Scientist: The site on this target, Actin-related protein 2/3 complex subunit 5 from Basidiomycota, includes its only histidine, on a helix beside hydrophobic residues.

The target is: MSDNFRSIDIDQFDEDVLDESELIEQDPRSAAEVLSIAKQKAGQVRGFIGQGDTLSALSLVLQEPPYNSDAEEAKLATLQLLLDILNSTRATEITPTLKSLDLLQRDTLMKFLYKGLGKPELGASAVLLNWHEKVSLIRGSFPAS

The starting antibody Fv, numbered sequentially along each chain, is: VH: QVQLVQSGAEVKKPGESVKVSCKASGYNFYVSATHWVRQAPGQGLEWMGWILLSLRMRQYNEKFKGRVTITADKSTSTAYMELSSLRSEDTAVYYCARQTLAFDYWGQGTTVTVSS VL: DIQMTQSPSSLSASVGDRVTITCKASQNINKNLAWYQQKPGKAPKLLISSASSLESGVPSRFSGSGSGTDFTLTISSLQPEDFATYFCQQVSYLPYTFGQGTKVEIK

Here is the predicted structure of the unmutated complex.
């Protein structure tokens, strides 16, 4: 029996592709600065969610996110803001919202979705998988069937 | 049309392994998560794990850690679930399912019977 | 693991009755709850996602409500084809977990 069946699944998985947030260039901002920015975003995001303005909320959260290695509190706070937005977005609004994001915003969103899926204790697994699929269909060459 | 077609019924002895296949069609298998769920006779549903090829991610229910392996082949759009060291309590119908916000399409199920 | 508790375990009702099934999560799962119908020998069928979103092709007599920990599936006017077992499922936290099921029998 050939072992390539196991190799296809385990040995071919390369986490480097989506682990860029831990290999990203130094963020020149301090951990305290990025935490302060995340807290400032939190107030504005709540306002946008209350208005049903998903695009403005996402645009704010995706703007200059904290990627440095010593800013874990800010990273988690920002990820939580994203999850609040994703949880509050009606299913019919997801694709139109994604089509309004530019390529940098979509790429940043994909990095957050990857990070969130790696933290299932945050309680958004299905929402994250759904948004990931929809972002991937817009970015990729695969039309929805 | 979205379809998930599973391999046929299996009869196994304790200590053996079983490998169930799930061939997907009608959607982008590469970016959609595939889950495995089992149901023992007269019992509820039990989630076993999932795989997502686009992110090279998989996770398992800790109950099955060490005995379950979930794999997939992009070129054939086929997911696999292998359960090793079978016991009589592993007798169940095994399902694959596609996830969007929930499991919107399910395979027809594969009956695995473990008996001596 | 998140425990999902359904009530009742079974019920009998007449065609045309309003049927209510409840599902309680052991912790907050927001609206990340699905309802499934399963007939004997068949795979589960998705009825409702996100607690209240009716799936395409599912009759409008089915509805879902709730957020947080308390959720309800309602069948407004029970039909003969609704004889089945119904499961809730949380999809917030891994492992995903299902309620124990509610068997609906039609008199």

Colleague: All structures and binding effects here are computed, not measured in a laboratory. Initially, heavy-chain CDR-H2 meets that histidine, target H132, while light-chain CDR-L3 lies along target P120 to A126.

Scientist: Does heavy-chain L52P+T100I make a weaker binder?

Colleague: Yes, far weaker by prediction. L52 rests against target H132, while T100 only grazes the target. The mutant cannot be placed reliably, so its contacts explain nothing, though proline might distort CDR-H2.

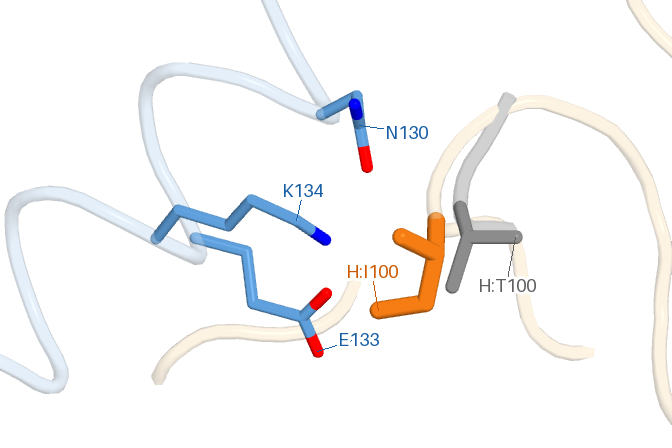
Heavy-chain T100I, overlaid on the starting pose near target N130, E133 and K134, with the old side chain gray, the new orange and the target blue. In every panel, a dashed line is a polar contact in that particular model; some don't hold up in repeat predictions, and the text doesn't count them.

Scientist: Would heavy-chain L55W + light-chain N30Y hurt binding?

Colleague: No, it is predicted to help, and becomes the current lead. L55 touches target Y114 and H132; tryptophan adds M110, L113 and L117, plausibly because its broad ring covers more hydrophobic surface. Y30 settles against target N87, which asparagine only brushes. Either mutation could be responsible.

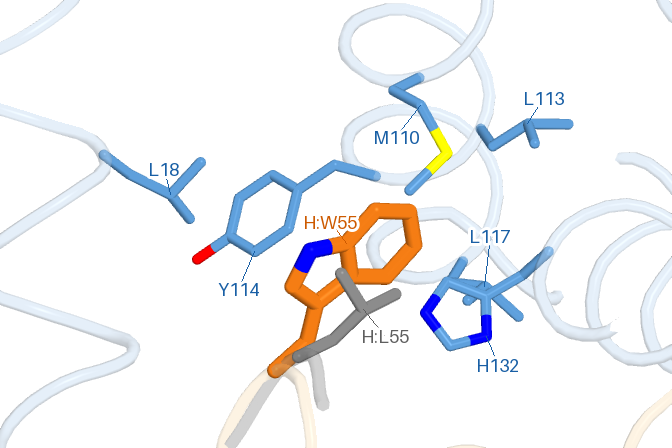
Heavy-chain L55W among target M110, L113, Y114, L117 and H132.

Scientist: Would heavy-chain W55R+R58T mature affinity?

Colleague: No, predicted affinity erodes. R55 hydrogen-bonds to target H132 but abandons L113 and L117, and heavy-chain V31 and S54 lose their bonds to H132. T58 loses arginine's faint touch on target D14.

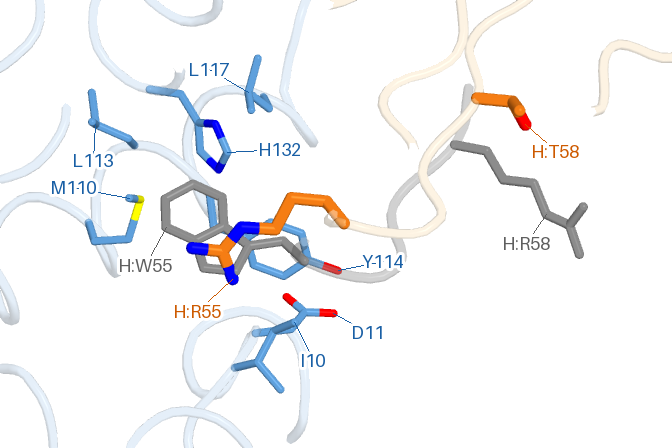
Heavy-chain W55R+R58T with target I10, L113, L117 and H132.

Scientist: What does heavy-chain R56P + light-chain L94F do to affinity?

Colleague: It sharply reduces it in the model. Proline gives up arginine's contacts with target I10 and F13, and F94 keeps S125 but loses P120. The antibody shifts, gaining light-chain hydrogen bonds but breaking two heavy-chain bonds to target H132.

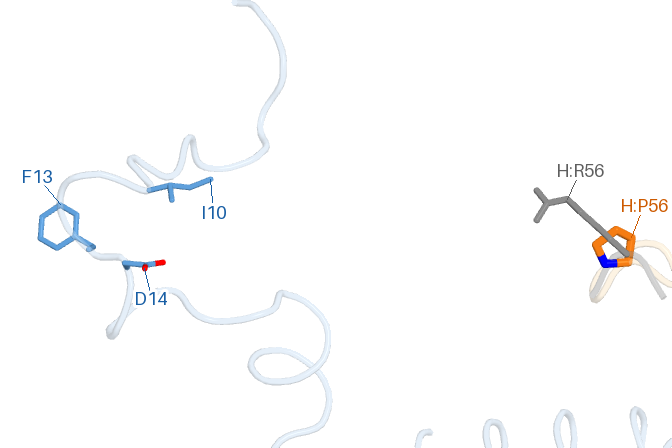
Heavy-chain R56P near target I10, F13 and D14.

Scientist: Would heavy-chain N28L+S54I loosen the hold?

Colleague: Yes, the predicted hold is much looser. N28 only skims target L137, whereas S54 hydrogen-bonds to H132, which isoleucine's side chain cannot do. That may matter, but no dependable pose emerges to check it.

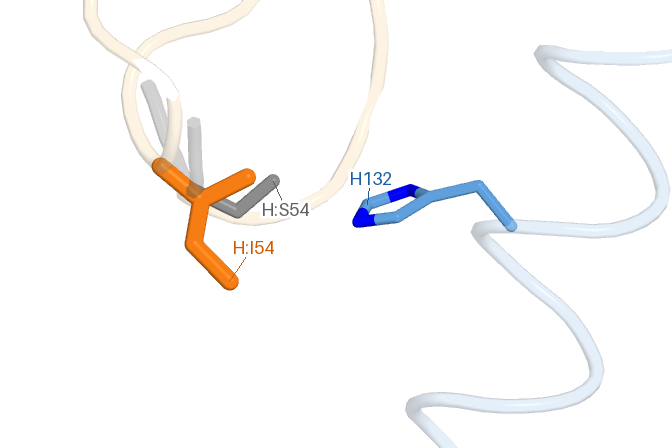
Heavy-chain S54I, overlaid on the current lead's pose beside target H132.

Scientist: Is the heavy-chain R58Y mutant a weaker binder?

Colleague: No, it is predicted to be about equivalent, so the current lead stays. A glancing contact with target D14 gives way to one with F5, suggesting this position contributes little here.

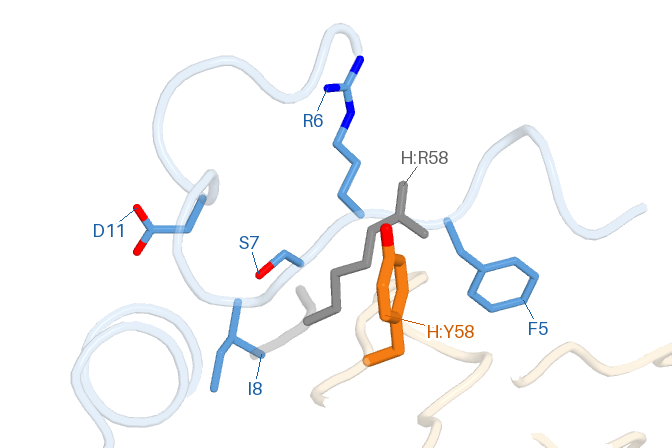
Heavy-chain R58Y near target F5, I8 and D11.

Scientist: Would light-chain Y93I hurt how it sticks?

Colleague: Yes, it is predicted to hurt badly. Tyrosine spans target E121 and G123; isoleucine reaches only G123. Neighboring light-chain S92 trades a hydrogen bond to target S125 for one to G123, so the ring may help seat the loop.

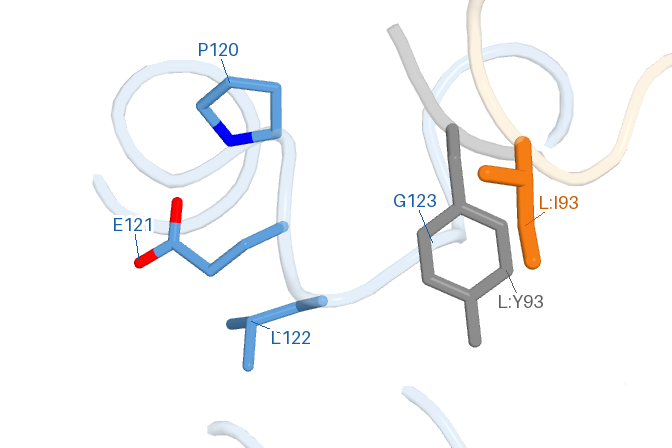
Light-chain Y93I beside target P120, E121, L122 and G123.

Scientist: Is heavy-chain W55H+T100S affinity-maturing?

Colleague: No, modelled affinity falls steeply. The smaller ring hydrogen-bonds to target H132 but leaves M110, L113 and L117 behind. S100, like threonine, hardly meets the target.

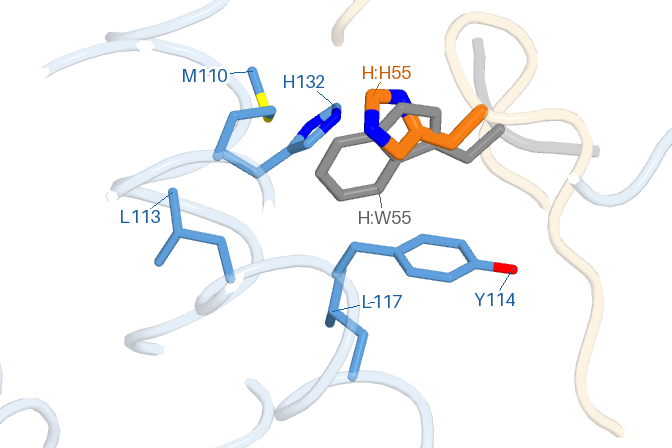
Heavy-chain W55H with target M110, L113, Y114, L117 and H132.

Scientist: What does heavy-chain W55R+T100S do to affinity?

Colleague: It reduces it, by prediction. S100 stays marginal, while R55 again bonds to target H132 and loses L113 and L117. Although each comes with a second mutation, these replacements suggest a polar bond is poor compensation for tryptophan's hydrophobic coverage.

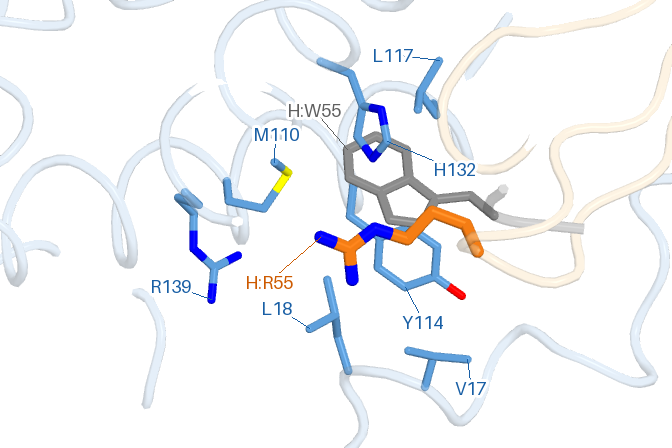
Heavy-chain W55R near target M110, Y114, L117 and H132.

Scientist: Would heavy-chain R58L + light-chain V91M loosen the hold?

Colleague: Yes, greatly, the model says. R58 barely reaches target D14, but V91 sits against A126 and shares a backbone hydrogen bond with it. The longer methionine might crowd that pairing; without a credible pose, this is a guess.

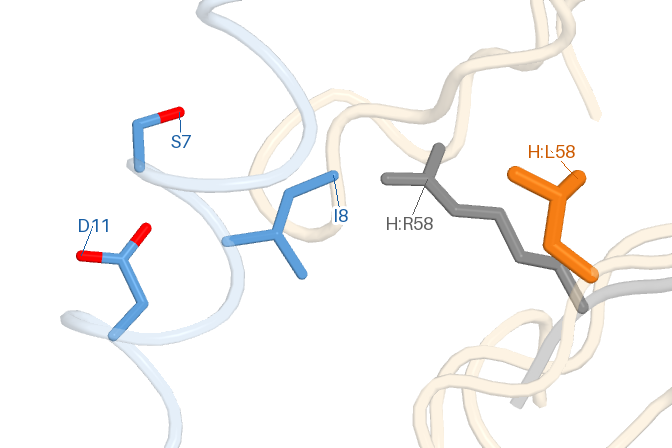
Heavy-chain R58L near target S7, I8 and D11.

Scientist: Does heavy-chain I51D+L53N weaken the binder?

Colleague: Yes, it is predicted to be far weaker. N53 loses leucine's contact with target I10, and two hydrogen bonds to H132 disappear. Neither residue at 51 holds the target, so aspartate may instead unsettle the base of CDR-H2.

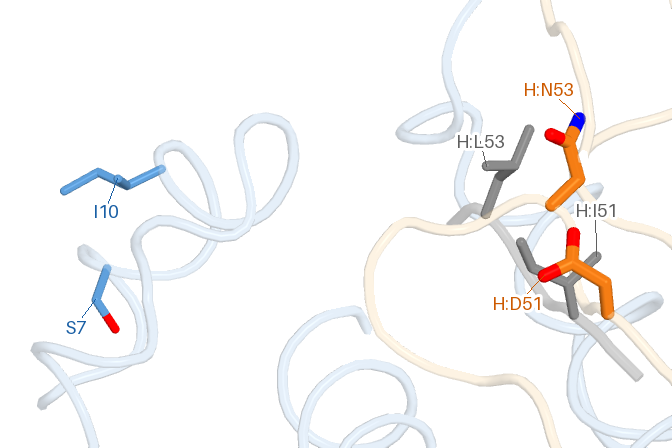
Heavy-chain I51D+L53N near target S7 and I10.

Scientist: Would light-chain S92N hurt binding?

Colleague: No, it should help according to the prediction, and joins the current lead. Both residues pair their backbone with target A124 and S125. Asparagine drops a further bond to S125 and adds one to the backbone of A124, which its longer amide may reach more easily. Light-chain Y93 leaves target E121, so that contact seems dispensable.

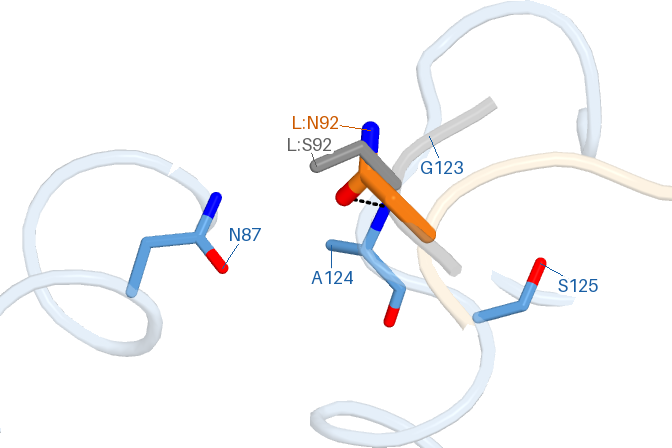
Light-chain S92N beside target N87, G123, A124 and S125.

Scientist: Would heavy-chain N28I+S32I count as affinity maturation?

Colleague: No, computed affinity declines. N28 now lies against target L137 and F142, whereas isoleucine only grazes L137. I32 replaces serine's hydrogen bond to target E133 with nonpolar contact, probably a poor match for a carboxylate.

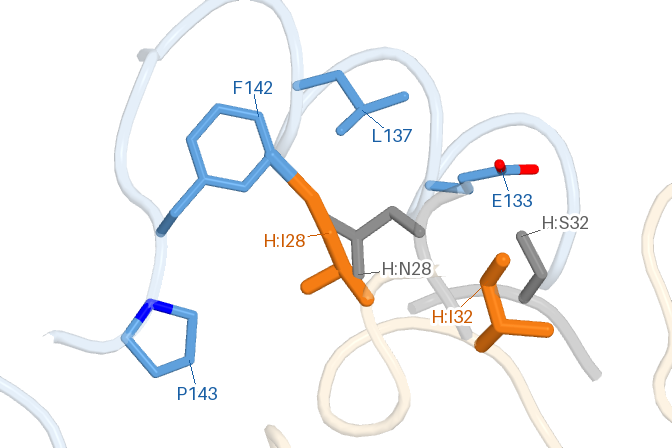
Heavy-chain N28I+S32I near target E133, L137 and F142.

Scientist: How does heavy-chain Y30F+V31Q affect affinity?

Colleague: It is predicted to drop substantially. F30 loses tyrosine's contact with target F142. Q31 keeps the backbone bond to target H132, but of valine's packing against H132, S136, L137 and F142, only S136 remains. Polar glutamine may suit this patch poorly.

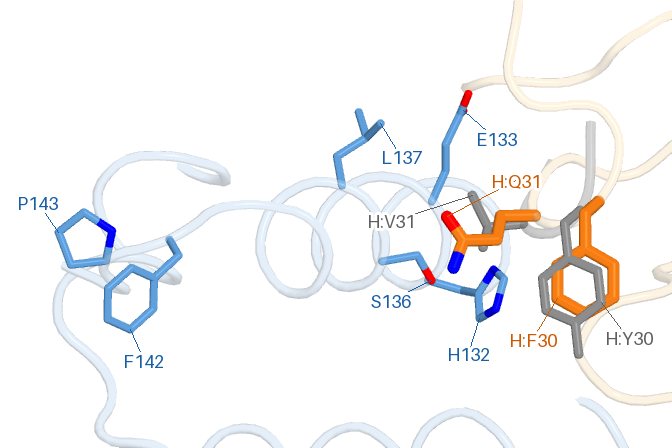
Heavy-chain Y30F+V31Q with target H132, S136, L137 and F142.

Scientist: Would heavy-chain T100G + light-chain Y96F loosen the hold?

Colleague: No, the predicted hold tightens, and both mutations are kept. Where threonine only brushes the target, G100 makes a backbone hydrogen bond to N130, perhaps because glycine lets the loop approach. F96 loses tyrosine's bond to the backbone of target A126 but still rests on S125 and A126. Their contributions cannot be separated.

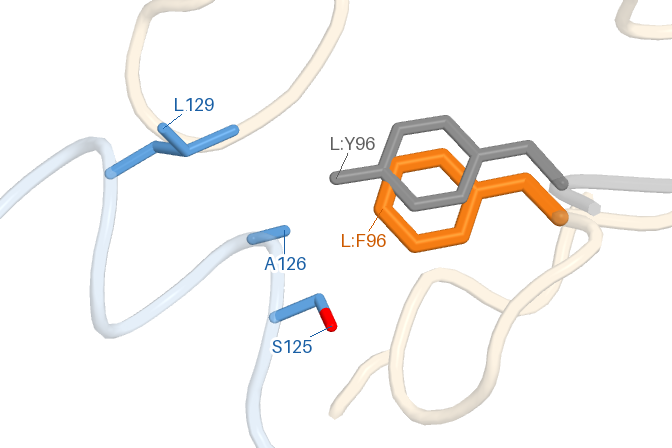
Light-chain Y96F beside target S125, A126 and L129.

Scientist: Which design is best overall?

Colleague: That last mutant, with heavy-chain L55W+T100G and light-chain N30Y+S92N+Y96F. It is predicted to bind far better than the start, with a confidently modelled interface.

Its sequence is: VH: QVQLVQSGAEVKKPGESVKVSCKASGYNFYVSATHWVRQAPGQGLEWMGWILLSWRMRQYNEKFKGRVTITADKSTSTAYMELSSLRSEDTAVYYCARQGLAFDYWGQGTTVTVSS VL: DIQMTQSPSSLSASVGDRVTITCKASQNIYKNLAWYQQKPGKAPKLLISSASSLESGVPSRFSGSGSGTDFTLTISSLQPEDFATYFCQQVNYLPFTFGQGTKVEIK

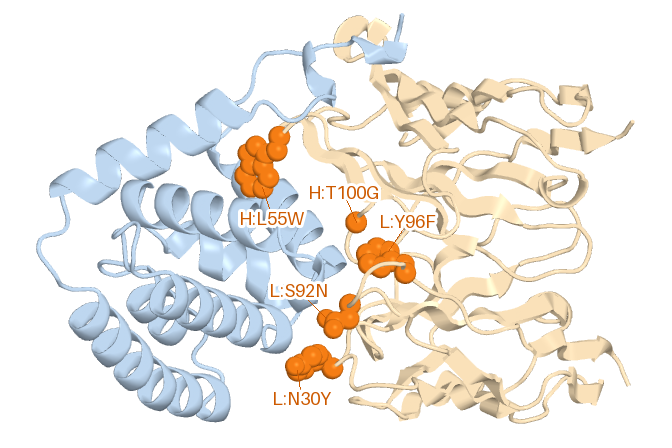
The final complex, with the target pale blue, the binder pale orange and side chains that differ from the start as orange spheres.

Scientist: What does this target want from a binder?

Colleague: The predictions favor tryptophan at heavy-chain 55, covering target M110, L113, Y114, L117 and H132. Nearby, they favor small hydrogen-bonding serines at heavy-chain 54 and 32, facing target H132 and E133, compact hydrophobic valine at 31, and glycine at 100 by target N130.

Along target G123 to A126, they favor backbone pairing through light-chain V91 and N92, supported by aromatic residues at 93 and 96.

They disfavor isoleucine at light-chain 93. From paired mutations, and so less certainly, they also warn against prolines in CDR-H2, polar replacements for its hydrophobic residues, and bulky nonpolar groups in place of those serines.